Biochemist: A loop phenylalanine stands out at this site on our target, a bacterial protein containing a calcium/calmodulin-dependent protein kinase II association domain.

The target sequence is: MNDEKDVARTIIALERAALDRWGKGNPSGYLEISAPDVVYFDPFLERRLDGLEALTRYYETLRGKIRIDRDEFINPKVQVCGDAAVLTFNLVSQVGEAQMRWNCTEVFQRRGGRWLIIQTHWSITQHLK

The starting minibinder, 63 residues long, is: MEDPGDPYQYILEVYGILDDPDSDFSRSELRKLRRRLKYFAKKYPDHKYAFNQLVEMVEERLR

The two are predicted to dock like this:
Amino acid sequence: MNDEKDVARTIIALERAALDRWGKGNPSGYLEISAPDVVYFDPFLERRLDGLEALTRYYETLRGKIRIDRDEFINPKVQVCGDAAVLTFNLVSQVGEAQMRWNCTEVFQRRGGRWLIIQTHWSITQHLK
Amino acid sequence: MEDPGDPYQYILEVYGILDDPDSDFSRSELRKLRRRLKYFAKKYPDHKYAFNQLVEMVEERLR
Repeated sequence: MNDEKDVARTIIALERAALDRWGKGNPSGYLEISAPDVVYFDPFLERRLDGLEALTRYYETLRGKIRIDRDEFINPKVQVCGDAAVLTFNLVSQVGEAQMRWNCTEVFQRRGGRWLIIQTHWSITQHLK
Repeated sequence: MEDPGDPYQYILEVYGILDDPDSDFSRSELRKLRRRLKYFAKKYPDHKYAFNQLVEMVEERLR
């Protein structure tokens, strides 16, 4: 579907832009595209964060302190259902001497002509022995 | 005692090294790292959960 390809292109571009700003220590790329009622998981938090205020407080502790030397944005896929869309991808990021391997799911919802993140889930891809 | 200054970046770097099956540590290095991580869990209470995850990873290697 042409509309779905356009949605996918838009959402992937939003994610790429947010990742680029994040890697330079700027969480605003994510905060600006997150809905007021966003919910958030990552592997370093014990509990889900609820709402943009909570996410902003967390991300502002990280401002200017994150440096990603390079990343690989792997096989992004967008599944569209009306005014909702789910983005999934793998990400490999180089952080100093370490490599971090991530899985990500983000749920977007169209609000007022914009696509906003309503749910973010980051997890770590485990190494196999 | 080394202070990372940026606890989140330090947590990412340590996690990546400990999660890598090819990384080598002596038992002495692991005990030293565990002590440091426990200290940082107290020093940076907003990151206590993450530092405790790293301690658990070190303890798994020591087992």

How do they meet?

Structural biologist: That phenylalanine, target F44, touches I11, L12 and Y15 in binder helix 1, and Y49 and A50 in helix 3. All structures and outcomes here are computed predictions, untested by experiment. Each step mutates the best design so far, the incumbent, and is compared with it.

Biochemist: What does E13R/I17L do in helix 1?

Structural biologist: The ranking hardly moves, so the starting design stays. Arginine rests against target V95 as glutamate does. Leucine turns a glancing contact with target A98 into packing on E97 and A98, without evident benefit.

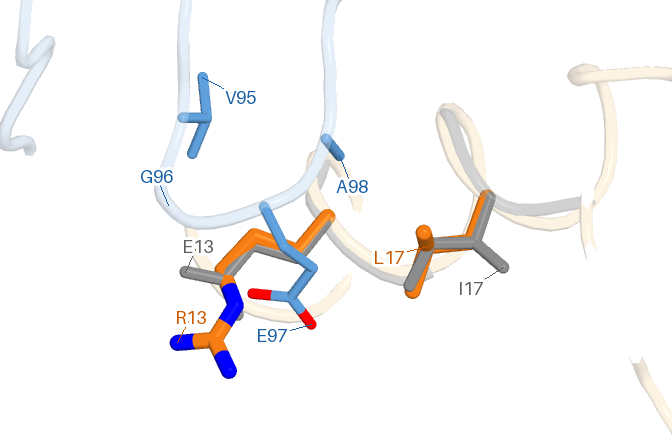
E13R/I17L near target V95, E97 and A98, with old side chains gray, new ones orange and target residues blue. Only one of the repeated predictions is pictured each time, with dashes for its possible hydrogen bonds; the discussion ignores those that don't recur across predictions.

Biochemist: And P21T/Y49K?

Structural biologist: It ranks far lower. The binder gives up a loop proline against target H127 and an aromatic ring against F44, L45 and E46, and can no longer be placed reliably. Either loss could be responsible.

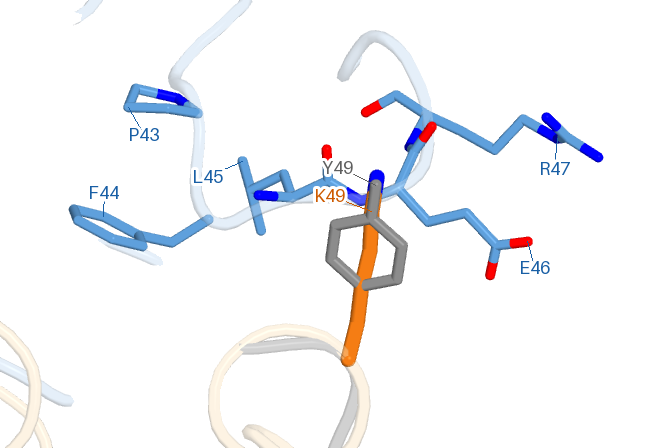
Y49K laid onto the earlier design's pose, beside target F44, L45 and E46.

Biochemist: How does L12F/E13R fare?

Structural biologist: The predicted effect is negative. Binder position 12 keeps target F44 and W102 but trades V95 for M100, while R13 adds A98 to its V95 contact. The ring may fit this hydrophobic patch less well than leucine.

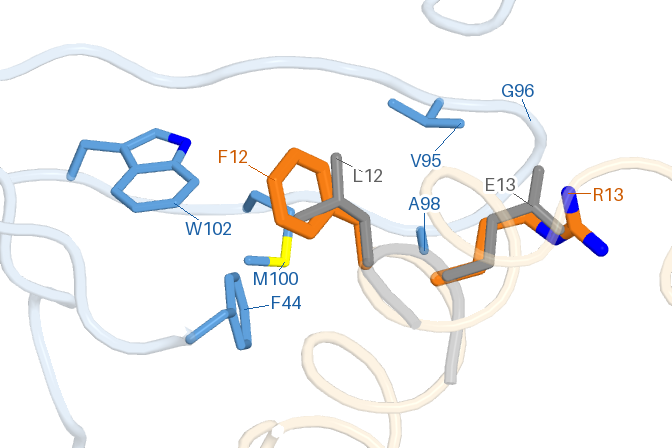
L12F/E13R among target F44, V95, A98, M100 and W102.

Biochemist: What about E13R/D20L?

Structural biologist: That pair is expected to hurt. Binder loop position 20 loses its faint contact with target H127, R13 only skims the stretch from V95 to A98, and binder L12 leaves V95. Looser packing there may be the cost.

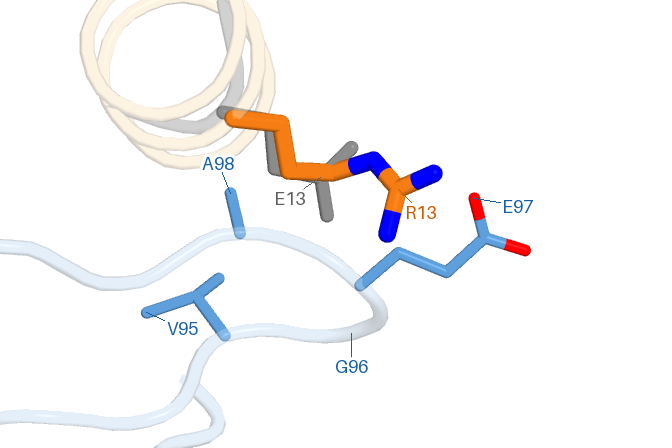
E13R beside target V95, G96, E97 and A98.

Biochemist: Y8R/A50S alters helices 1 and 3. What happens?

Structural biologist: It ranks about level and is not kept. Y8 lies against target L62 and I66, whereas arginine meets F44 and L62 and forms a salt bridge with D42. S50 replaces packing on target F44 with a hydrogen bond to its backbone. However, the binder shifts and its Q9 loses a backbone hydrogen bond to target R67, so gains and losses may cancel.

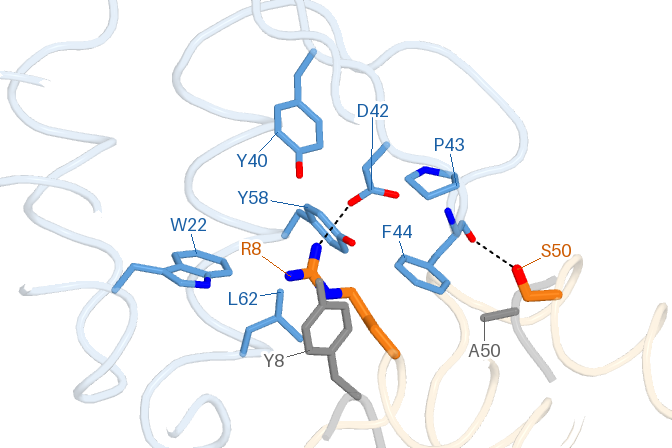
Y8R/A50S with target D42, F44 and L62.

Biochemist: What comes of D6N/E13R/Y15W?

Structural biologist: The modelled interface improves greatly, making this the incumbent. In the loop before helix 1, N6 still touches target K65 and adds a hydrogen bond to its backbone, which an amide can donate and aspartate cannot. W15 meets target F44, M100 and I124 as tyrosine does, perhaps covering them better with its larger ring. R13 stays on target V95, and binder Y8 gains F44. No single mutation can take the credit.

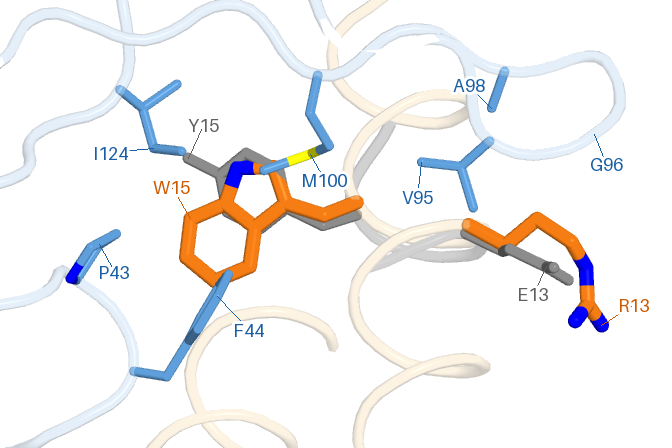
Y15W and E13R with target F44, V95, M100 and I124.

Biochemist: On that background, what does I17L/R63Q do?

Structural biologist: The predicted effect is neutral, so neither is kept. Leucine sits more fully on target A98 than isoleucine, while the binder's last residue makes no lasting contact in either form.

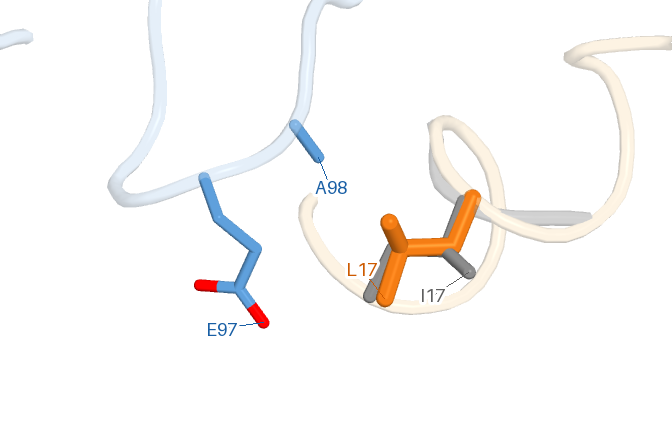
I17L beside target E97 and A98.

Biochemist: And I17L/Y39R?

Structural biologist: Again the ranking is essentially unchanged, and the incumbent stays. L17 settles on target A98, and position 39, in binder helix 2, engages the target with neither side chain.

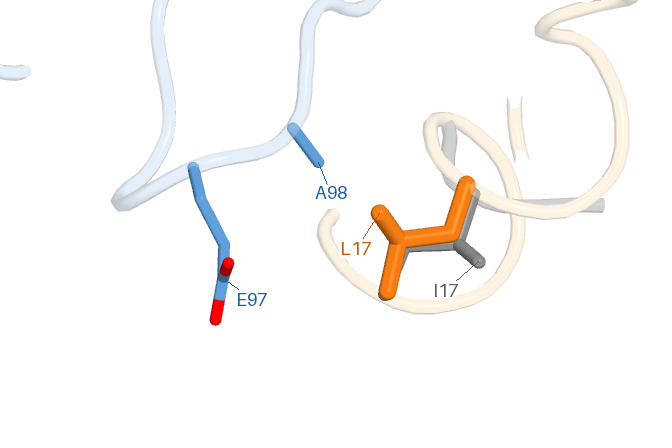
I17L with target E97 and A98.

Biochemist: Where does G16D/Y49L land?

Structural biologist: It ranks much lower, with no trustworthy binding arrangement. G16, in helix 1, grazes target A98, Q99 and M100, so aspartate may lack room. Leucine may also replace tyrosine poorly against the target's F44 loop.

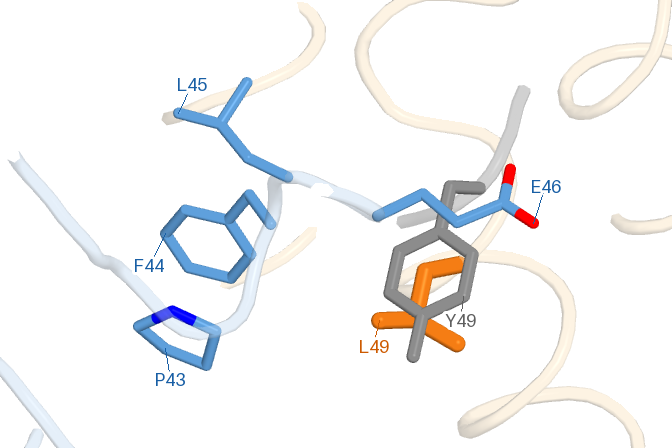
Y49L near target F44, L45 and E46.

Biochemist: What is the prediction for Y8D/L12I/Y49F?

Structural biologist: It is expected to hurt badly. In the incumbent, Y8 contacts target W22, F44, L62 and I66, an unpromising home for a carboxylate. The step also reshapes binder L12 against target F44, M100 and W102, and removes binder Y49's hydroxyl. The variant's placement is too uncertain to separate these causes.

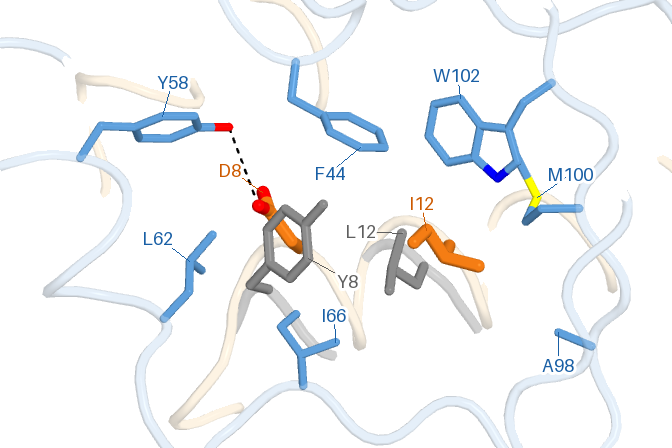
L12I and Y8D among target F44, L62, I66, M100 and W102.

Biochemist: How about N6E/Y8W/D20N?

Structural biologist: The modelled interface deteriorates sharply. E6 touches target K65 without the backbone hydrogen bond, W8 keeps F44, L62 and I66 but loses W22, and N20 merely brushes H127. The lost contacts plausibly outweigh that faint gain.

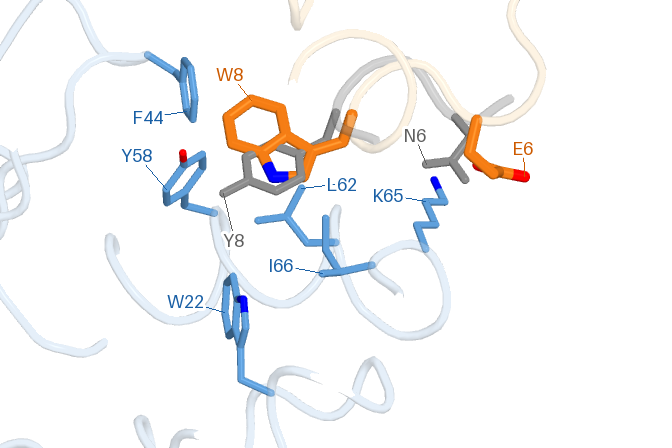
Y8W and N6E with target W22, F44, L62, K65 and I66.

Biochemist: What does I17L/D19N bring?

Structural biologist: The predicted effect is positive, and both mutations carry forward. L17 lies against target E97 and A98. At the end of helix 1, D19 engages only target H127, whereas N19 hydrogen-bonds to the backbones of T125 and H127 and packs against Q126 and H127. Since earlier steps containing I17L are neutral, the new amide is the likelier cause.

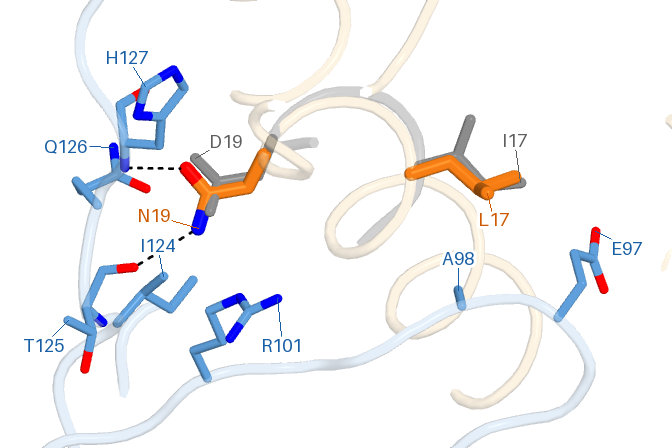
I17L/D19N with target E97, A98, T125, Q126 and H127.

Biochemist: From there, what about Y8F/R13L/Y49I?

Structural biologist: It ranks far lower, and no dependable complex emerges. Leucine cannot keep the salt bridge that R13 now makes with target E97, and both binder tyrosines contacting target F44 change together, so the cause stays unresolved.

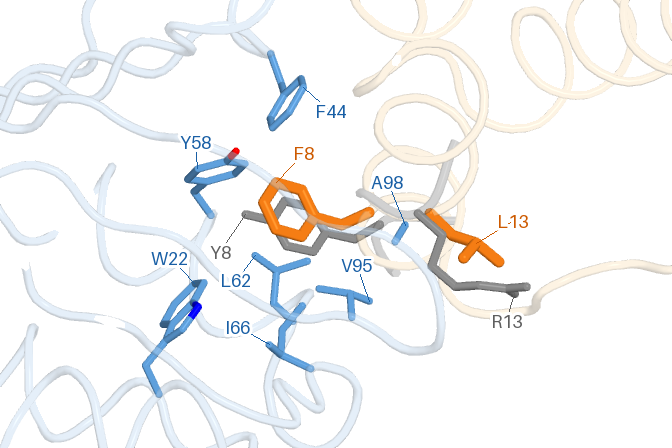
Y8F and R13L near target W22, F44, L62, I66 and V95.

Biochemist: And Q9I/N19R, at opposite ends of helix 1?

Structural biologist: The predicted effect is strongly negative. I9 touches target I66 but gives up glutamine's hydrogen bond to the R67 backbone, and R19 only skims Q126 and H127. Binder P21 gains target K129, apparently too little to replace the backbone bonds at both ends.

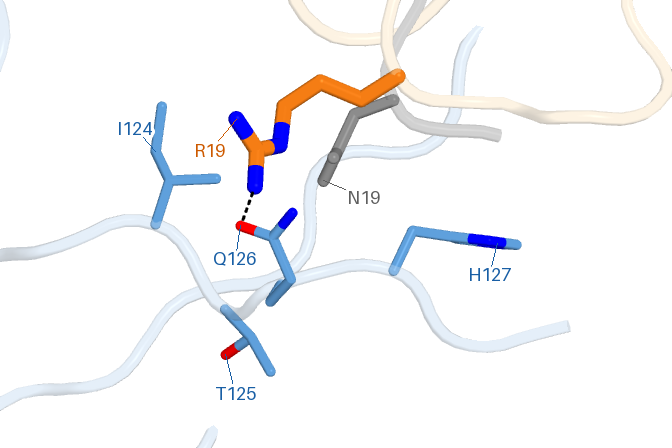
N19R beside target T125, Q126 and H127.

Biochemist: What follows from L17Y/N19V?

Structural biologist: The modelled interface deteriorates markedly. Valine's side chain cannot hydrogen-bond and scarcely reaches target H127. Y17 keeps target A98 but loses E97, and binder R13's salt bridge to E97 also goes. The missing polar contacts probably matter.

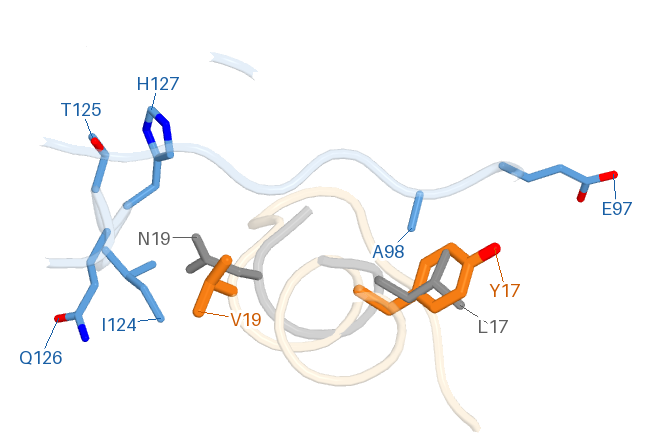
L17Y/N19V with target E97, A98, T125 and H127.

Biochemist: How does L17F/N19D/R31K compare?

Structural biologist: It ranks lower. F17 retains target E97 and A98, though binder R13 loses its salt bridge. D19 only grazes target T125 and H127, consistent with the loss of a hydrogen-bond donor. Position 31, in binder helix 2, has no stable contact before or after.

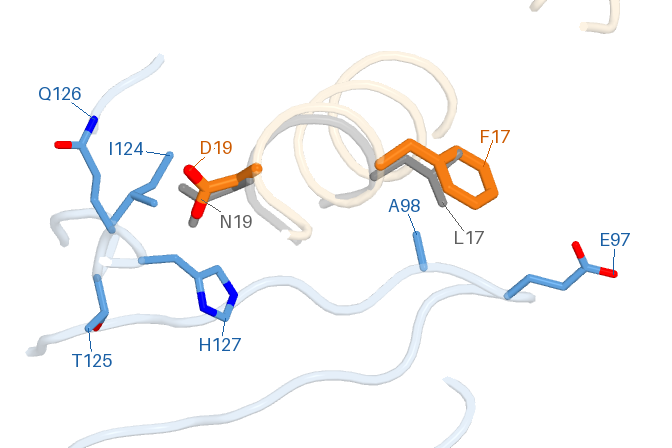
N19D and L17F near target E97, A98, T125 and H127.

Biochemist: What happens with Y8R/Q9V/W15V?

Structural biologist: It is expected to hurt severely. The binder shifts, and R8 leaves target I66 while bonding to D42 and Y58. V9 trades the target's R67 backbone for V95, V15 abandons F44, M100 and I124, and binder N6 leaves K65. The new polar contacts seem unable to compensate.

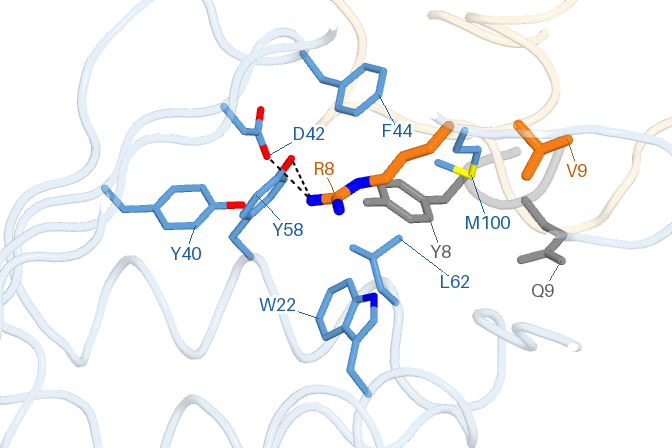
Y8R and Q9V with target W22, D42, F44, Y58 and L62.

Biochemist: And Y8F/L12H?

Structural biologist: That variant ranks much lower. F8 loses target W22. H12 hydrogen-bonds to target S93 and keeps V95 and M100, but loses F44 and W102, suggesting that a polar ring suits this patch poorly.

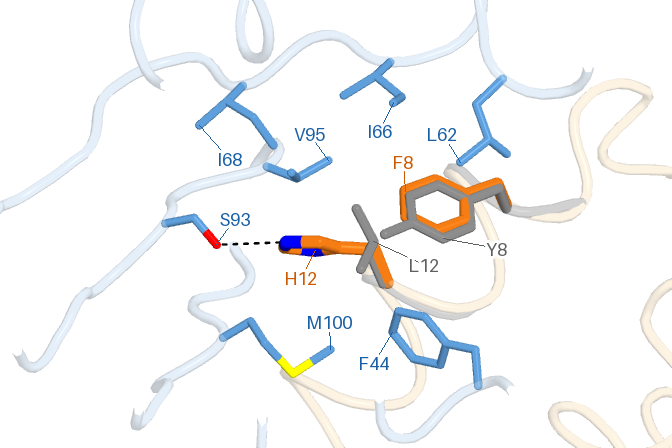
Y8F/L12H among target F44, L62, I66, S93, V95 and M100.

Biochemist: What does N19M/Y49E do?

Structural biologist: The modelled interface deteriorates greatly. M19 touches target Q126 without asparagine's backbone bonds. E49 loses target F44 and L45 and puts its negative charge beside E46, where repulsion is likely.

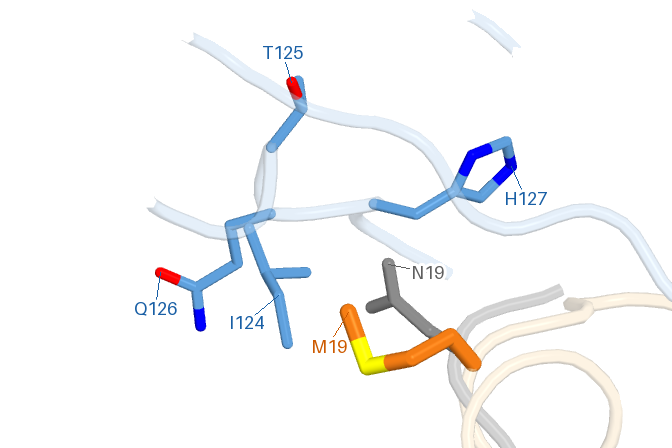
N19M beside target T125, Q126 and H127.

Biochemist: Which design comes out best overall?

Structural biologist: The one carrying D6N/E13R/Y15W/I17L/D19N, which ranks far higher than the start and has a confidently predicted interface.

Its sequence is: MEDPGNPYQYILRVWGLLNDPDSDFSRSELRKLRRRLKYFAKKYPDHKYAFNQLVEMVEERLR

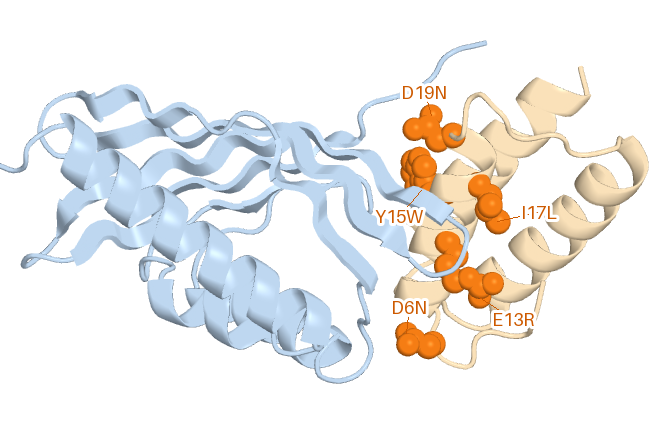
The final complex, with the target pale blue, the binder pale orange and side chains that differ from the start as orange spheres.

Biochemist: So what does this target want from a binder?

Structural biologist: The predictions favor a hydrophobic cluster around target F44, built from binder Y8, I11, L12, W15, Y49 and A50. Y8 extends it to target W22, L62 and I66, L12 to V95 and W102, and W15 to M100 and I124. Around it, they favor amides that hydrogen-bond to the target's loop backbones: binder N6 to K65, Q9 to R67, and N19 to T125 and H127. Binder R13 and L17 fit beside target E97, though neither shows a benefit of its own.

They disfavor designs that replace those amides, put a ring at binder position 12, or exchange Y49, including for an acid beside target E46. Because the mutations come in groups, each of these preferences remains an inference.